The target is the type III effector HopPmaJ from Pseudomonadota.

Target sequence: MQRQIKTGKVSAKMTLEQFLKQLASAPNSIEFKQVIELIEQHYEYTPSSFRNGPEVYNEAGTNEGSCKIFAFAQHEGLSQNDTLACFGAFYREEVLEQPDANNHGNIRAFIQYGWNGIKFDRAALIKK

Starting nanobody, numbered sequentially along the chain: EVQLVESGGGLVQAGGSLRLSCVASGIDSISYNGAWYRQPPGNERDWVATITGSWTHYADSVKGRFTVSRDNAKNTLYLQMNSLEPEDTATYYCWDFKKMIWGQGTLVTVSS

Structure prediction before any mutation:
Amino acid sequence: MQRQIKTGKVSAKMTLEQFLKQLASAPNSIEFKQVIELIEQHYEYTPSSFRNGPEVYNEAGTNEGSCKIFAFAQHEGLSQNDTLACFGAFYREEVLEQPDANNHGNIRAFIQYGWNGIKFDRAALIKK
Amino acid sequence: EVQLVESGGGLVQAGGSLRLSCVASGIDSISYNGAWYRQPPGNERDWVATITGSWTHYADSVKGRFTVSRDNAKNTLYLQMNSLEPEDTATYYCWDFKKMIWGQGTLVTVSS
């Protein structure tokens, strides 16, 4: 059996390994749409409710970008900062440049409370 | 009751430098994540700089002149301001992402 991988999976838009290397080396290059597409490529999504800190509760089927990113980052063991980078310009520009605004409640709550504040009611992602 | 206290403001000539400090008056941990804003006389409060972890981000008007940093041992957030211009005249406020509170402000006046 050869060690070389000769599956159609290497033709995918971006492998999970390639993404994790990009995230580690160039977190400011990560774009929100890129991450959502990567997640959909590698995981089956089920809308799930989750709490984010003491004041943010997400009903299943709402805030699905946040749901996907937090579930993905939890599955992959990402740090708080790497998880925030997955929100791309929403984090870098709309949150960090407007620290006291009231938009992007899930990003702002996660800055404040980190992983300790995230509680899913059921798994949102199952790896394909 | 926890308060943020800014210090280091004052009168300085254009081209000069100042370093602002922000400390928490309470006993509990301060956030590793914070920001600086400024409010010019008669104007709205403007974002200046943000630090999260070791990552920093700056308003275009201050890039290359201002540096935000943190000393975790002293629970102090800093803003180093170099090459000051009259347009930098403002009351400077710090913001703490965990406590979600403002400091009392410190006035910086830059004379031409």

Every structure and outcome here is a computed prediction, with no experimental confirmation.

Is the nanobody variant with W95->N, F97->M and K98->Q predicted to strengthen or weaken binding to the target?

Prediction: Weaken it, so the starting design remains the parent sequence. In the binder's CDR3, W95 rests against target P99 and D100, F97 against target P99 and I111, and the K98 backbone hydrogen-bonds to target Q112. The variant cannot be placed reliably on the target. Losing two aromatic rings around a proline is a plausible cause, though the three effects cannot be separated.

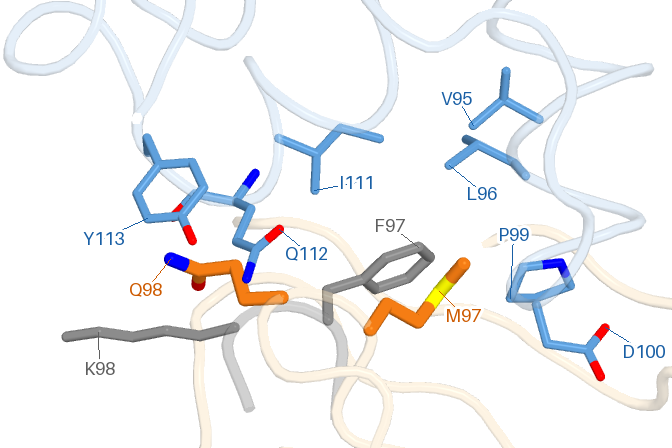
F97->M and K98->Q laid onto the parent pose near target P99, I111 and Q112, with old side chains gray, new ones orange and target residues blue. Throughout, dashed lines are the polar contacts of just the one model drawn; the text counts only contacts that most of the models share.

Should the variant with N33->L, F97->Y and M100->W be considered a downgrade from the parent sequence?

Prediction: Yes, a downgrade, and it is dropped. Binder N33 in CDR1 and F97 both touch target I111, while M100 in CDR3 lies against target Q112. The new side chains may crowd this patch, but the variant's pose is too uncertain to tell.

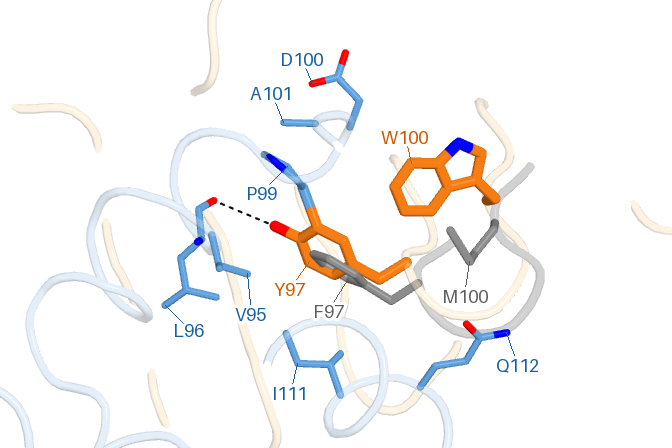
F97->Y and M100->W, with target P99, D100, I111 and Q112.

Does K98->N make this nanobody a weaker predicted binder?

Prediction: No, a stronger one, and N98 joins the parent sequence. Both lysine and asparagine hydrogen-bond to target Q112 through the binder backbone. That unchanged contact does not explain why the shorter, neutral side chain does better.

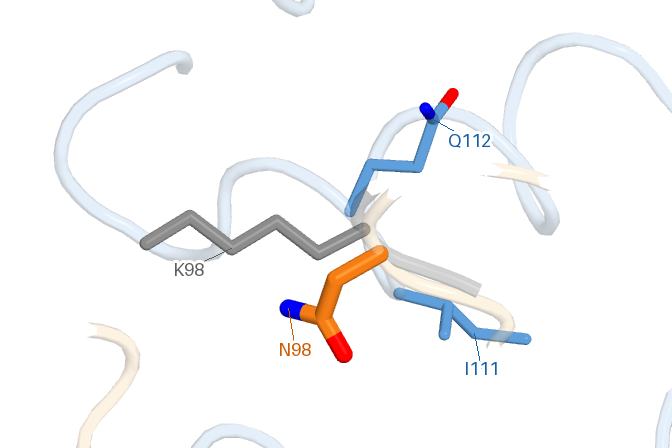
K98->N beside target I111 and Q112.

If we introduce N33->V, F97->L and M100->R, should we expect the binder to improve?

Prediction: No, expect a decline, and the parent sequence stays. Its N33 meets target I111, its M100 meets target Q112, and its F97 sits among target V95, L96, P99 and I111. No dependable pose emerges for the variant, and any of the three mutations could be responsible.

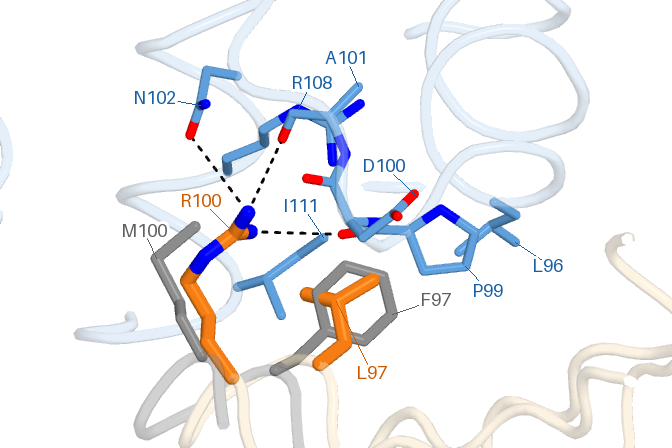
F97->L and M100->R, with target P99, D100, N102, R108 and I111.

Would F97->L alone be expected to bind better or worse than the parent sequence?

Prediction: Worse, so F97 stays. With leucine, the binder has no well-defined placement. Leucine is still hydrophobic, which suggests that the patch formed by target V95, L96, P99 and I111 also needs the broad, flat surface of a ring.

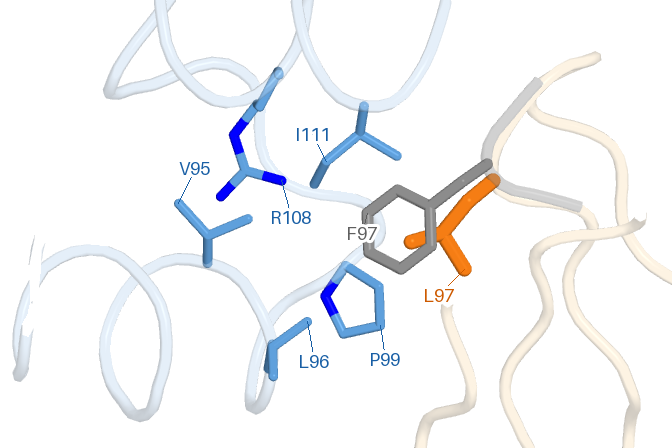
F97->L among target V95, L96, P99, R108 and I111.

Are G53->P, W55->I and M100->R together predicted to strengthen or weaken binding?

Prediction: Strengthen it greatly, and all three are carried forward. Where binder M100 leans on target Q112, R100 hydrogen-bonds to target N102 and the backbone of target D100 and A101. Arginine's long reach and multiple donors suit such a loop, although it comes close to the like charge of target R108.

In CDR2, G53 grazes target N81 whereas P53 makes no lasting contact, and the spread of W55 over target P27, N28, R92 and L96 shrinks to L96 alone with I55. Elsewhere, binder Y37 gains packing on target D100 and a hydrogen bond to its backbone, binder T50 gains contact with target P99, and binder T52 loses its bond to target Y91. The arginine's bonds are an appealing explanation, but this variant does not isolate them.

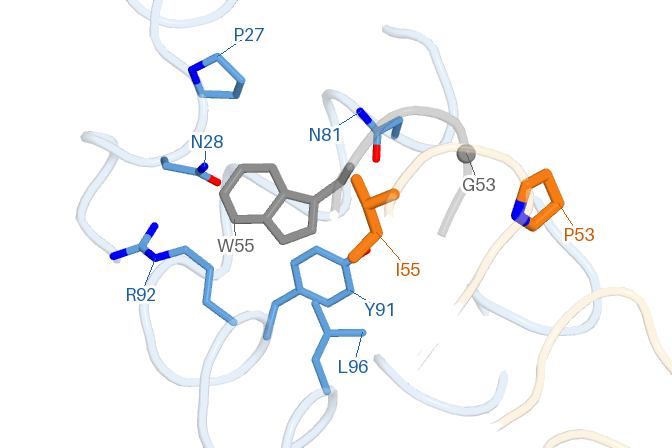
W55->I and G53->P, with target P27, N28, N81, R92 and L96.

Is the variant with T52->S, S54->P and R100->I a downgrade from the parent sequence?

Prediction: Yes, a large one, and it is discarded. In the parent sequence, T52 brushes target L96, S54 rests on target N81, and R100 bonds to the target loop. The variant has no trustworthy pose. Isoleucine cannot make arginine's side-chain hydrogen bonds and proline may distort CDR2, so several causes are possible.

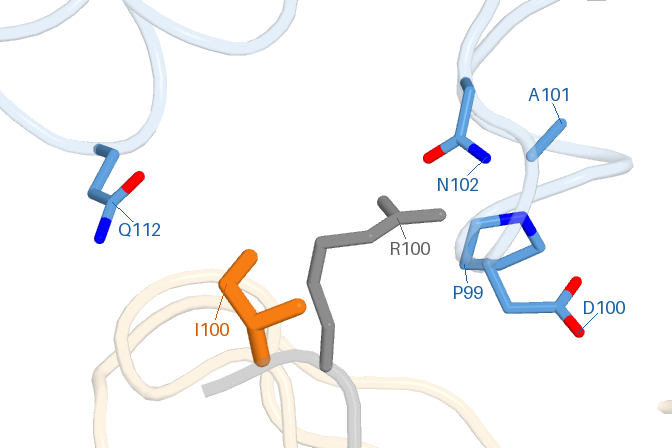
R100->I, with target D100, A101, N102 and Q112.

Does H57->V weaken predicted binding?

Prediction: No, it strengthens it, and V57 is kept. Binder H57 in CDR2 touches target L96 and E97 and hydrogen-bonds to E97 and the R92 backbone. Valine retains only the L96 contact. Binder T52 now packs against target L96, binder I55 shifts from L96 to target N28 and R92, and binder W95 loses a bond to the target P99 backbone. A compact side chain may let CDR2 settle in a way that outweighs the lost hydrogen bonds.

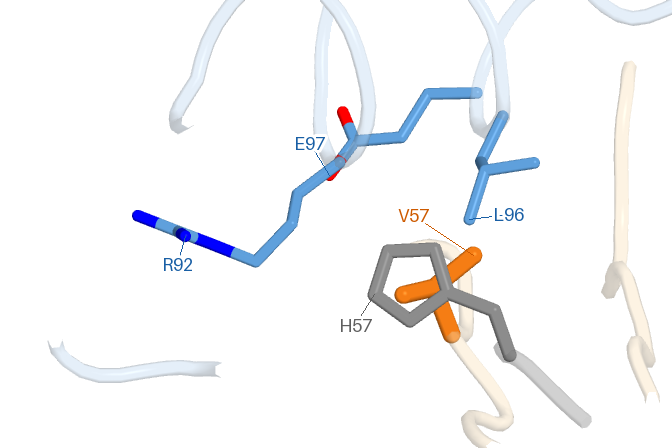
H57->V beside target R92, L96 and E97.

If we introduce S54->F, should we expect an improvement?

Prediction: No, expect no meaningful change, so S54 stays. Either side chain lies against target N81. Binder W95 regains its bond to the target P99 backbone, while binder T52 and I55 lose their newly made contacts, and these shifts may offset each other.

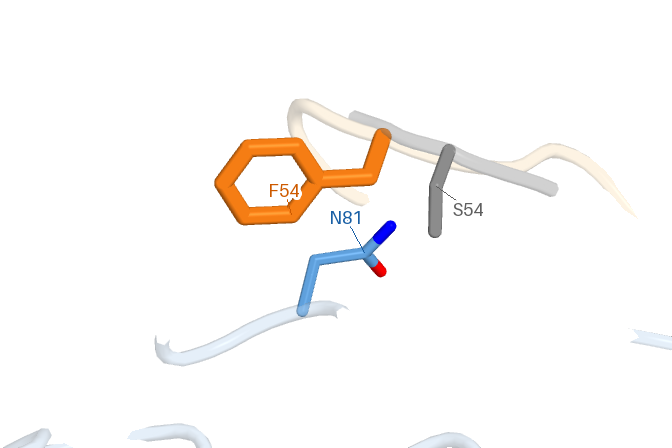
S54->F beside target N81.

Would the R100->I variant be expected to bind better or worse than the parent sequence?

Prediction: Far worse, so R100 stays. Isoleucine only grazes target Q112, and the hydrogen bonds to target D100, A101 and N102 disappear. Contact with target N81 also passes from binder S54 to P53. This single mutation suggests that arginine's bonds are worth much more than any repulsion from target R108.

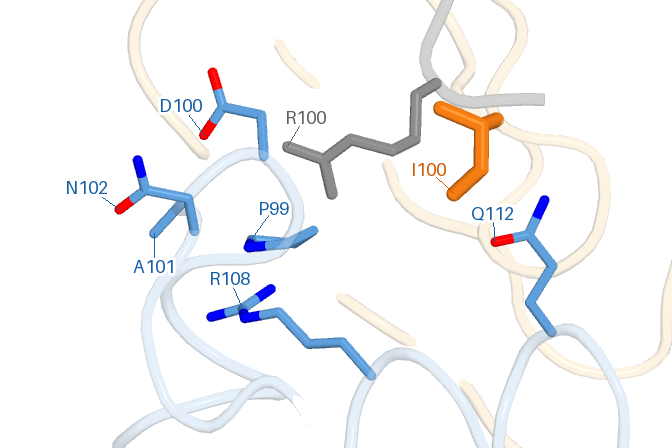
R100->I, with target D100, A101, N102, R108 and Q112.

Is R100->N predicted to strengthen or weaken binding?

Prediction: Weaken it greatly, and it is not kept. Asparagine can donate hydrogen bonds, yet it too loses the target loop and merely brushes target Q112. Polarity without arginine's reach appears to be insufficient.

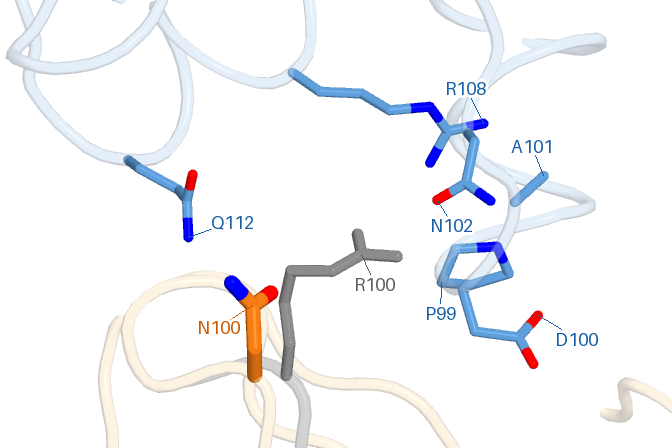
R100->N, with target D100, A101, N102, R108 and Q112.

Should F97->H count as a downgrade from the parent sequence?

Prediction: Yes, a severe one, so F97 remains. Phenylalanine nestles against target V95, P99 and I111, whereas the histidine variant finds no convincing pose. Histidine keeps a flat ring, but a smaller, polar one that probably suits these nonpolar neighbours poorly.

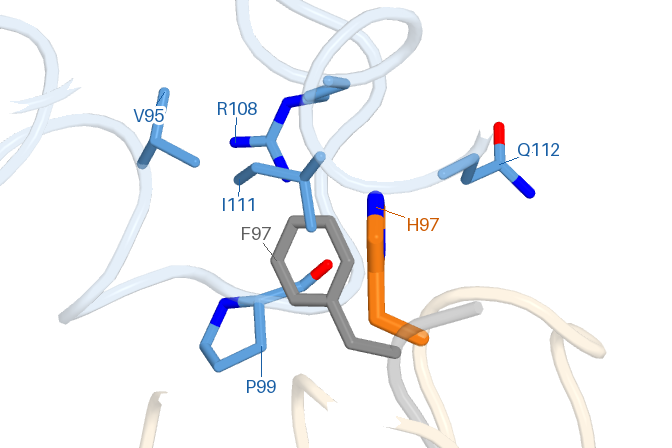
F97->H laid onto the parent pose near target V95, P99 and I111.

Does T50->A make the nanobody a weaker predicted binder?

Prediction: Yes, much weaker, and T50 is retained. This CDR2 threonine both presses against target L96 and hydrogen-bonds to its backbone. With alanine, the placement becomes uncertain, plausibly because the hydroxyl and part of the packing surface go at once.

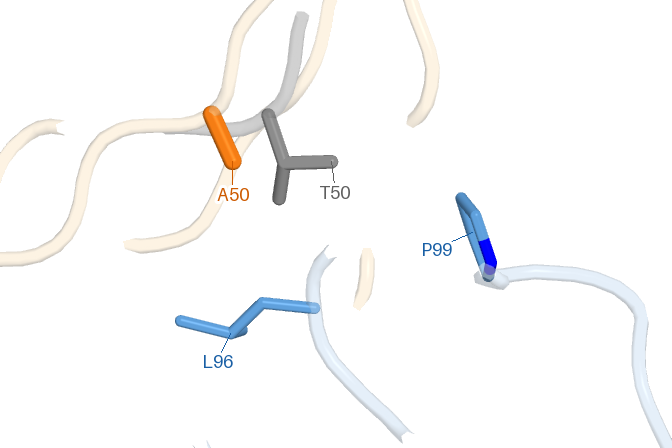
T50->A beside target L96 and P99.

If we introduce S54->N, W95->I and F97->L, should we expect the binder to improve?

Prediction: No, expect a steep decline, and none is kept. Binder N54 preserves the contact with target N81, but I95 loses tryptophan's hold on target P99 and D100, and L97 keeps target P99 while losing V95 and I111. Binder R100 loses its bonds to the target backbone, although binder N98 gains one to the backbone of target I111. The two aromatics may help hold the target loop within the arginine's reach.

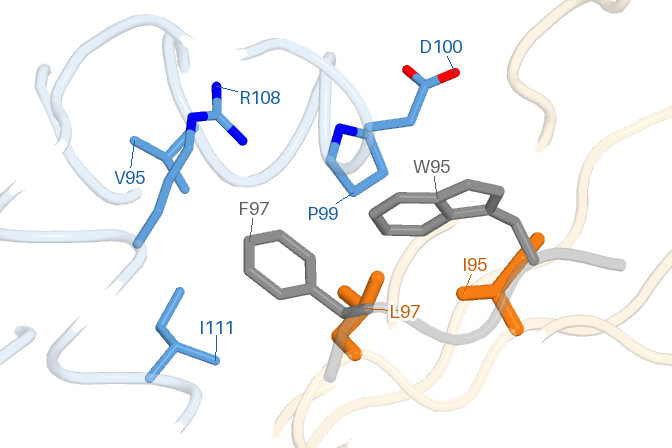
F97->L and W95->I, with target V95, P99, D100 and I111.

Would the variant with W95->Q, N98->P and R100->L be expected to bind better or worse than the parent sequence?

Prediction: Far worse, so it is set aside. Binder Q95 only skims target P99 and D100. P98 touches target I111 and Q112 but lacks the backbone bond to Q112, and L100 rests on target D100 without arginine's hydrogen bonds. Binder F97 gains target L96, while binder N33 loses target I111. The new nonpolar contacts seem a poor exchange for the lost ring and bonds.

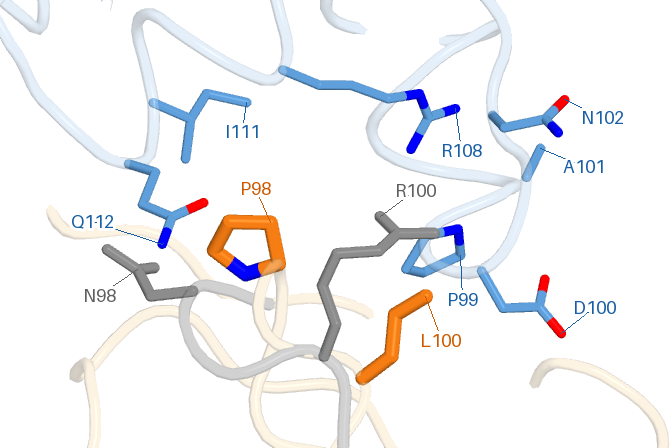
R100->L and N98->P, with target D100, N102, I111 and Q112.

Is the variant with S29->L, G34->L and S54->G predicted to strengthen or weaken binding?

Prediction: Strengthen it, and all three enter the parent sequence. CDR1 positions 29 and 34 have no persistent target contact before or after, and G54 trades serine's packing on target N81 for a light touch on target N28 and N81. The contacts do not explain the gain, which might come from the shape of the binder's own loops.

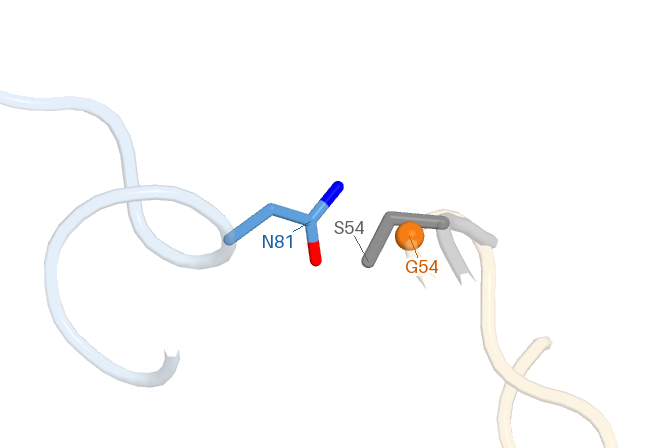
S54->G beside target N81.

Should V57->M be considered a downgrade from the parent sequence?

Prediction: Yes, a large one, so V57 stays. Valine sits against target L96, while the methionine variant cannot be positioned with confidence. Since histidine also does less well than valine, this site seems to prefer a short hydrophobic side chain.

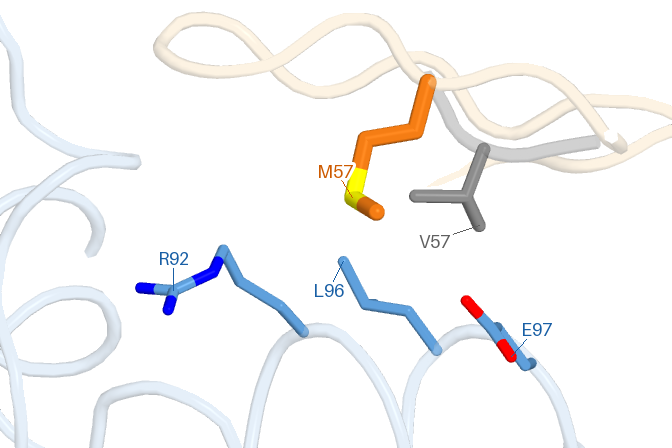
V57->M beside target R92, L96 and E97.

Does G54->F weaken predicted binding?

Prediction: No, it is about unchanged, and G54 stays. Phenylalanine replaces glycine's faint contacts with packing on target Q80 and N81, and binder T50 and W95 gain contacts with target P99. However, binder T52 loses target L96 and binder I55 loses target N28 and R92. Again, a ring here appears to redistribute contacts without net benefit.

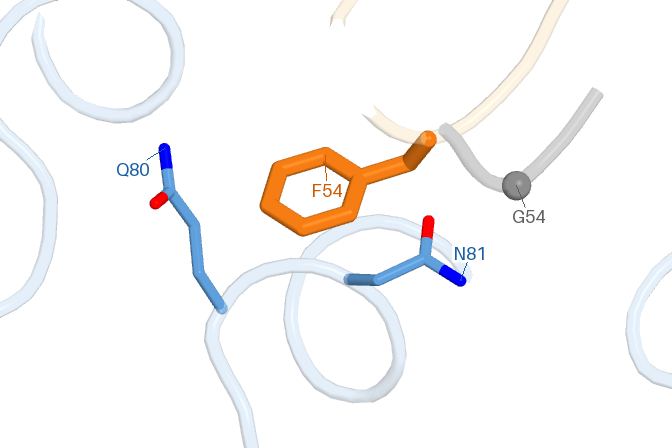
G54->F beside target Q80 and N81.

If we introduce I55->L, N98->G and R100->K, should we expect an improvement?

Prediction: No, expect a sharp decline, and the parent sequence stands. Binder L55 keeps target N28 and R92 but exchanges Y91 for L96. G98 keeps its backbone bond to target Q112 but loses asparagine's packing and its bond to the Q112 backbone. K100 makes none of arginine's loop bonds and hardly reaches target Q112. Positive charge alone seems unable to reproduce those bonds, though all three mutations may contribute to the decline.

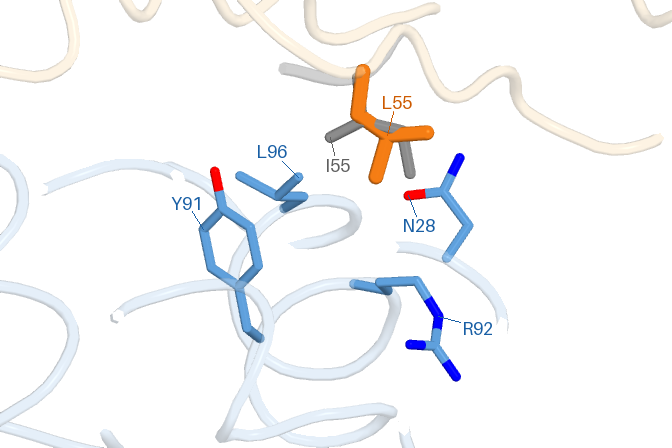
I55->L among target N28, Y91, R92 and L96.

The best design overall carries S29->L, G34->L, G53->P, S54->G, W55->I, H57->V, K98->N and M100->R. It is predicted to bind far better than the starting design, with a confidently modelled interface.

Final sequence: EVQLVESGGGLVQAGGSLRLSCVASGIDLISYNLAWYRQPPGNERDWVATITPGITVYADSVKGRFTVSRDNAKNTLYLQMNSLEPEDTATYYCWDFNKRIWGQGTLVTVSS

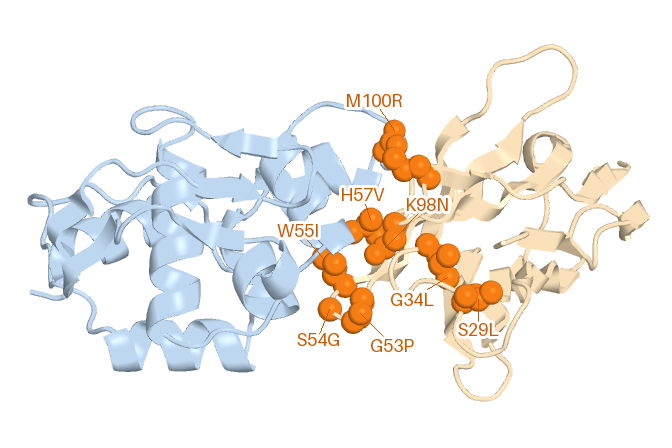
The final complex, with the target pale blue, the binder pale orange and side chains that differ from the start as orange spheres.

The predictions favor a binder that surrounds the target loop from P99 to N102 and covers the neighbouring helical residues L96, I111 and Q112. In CDR3, they favor arginine at 100 to hydrogen-bond to that loop, phenylalanine at 97 against target V95, P99 and I111, and asparagine over lysine at 98 beside target Q112. Binder W95 also seems worth keeping, though it is only changed alongside other residues. Framework Y37, W47 and W102 add aromatic contacts around target P99 and D100, but no variant tests them.

In CDR2, the predictions favor threonine at 50 and a compact valine at 57, both against target L96, while position 54 tolerates small and large side chains. They disfavor isoleucine or asparagine at binder position 100, leucine or histidine at 97, alanine at 50, and a longer side chain at 57.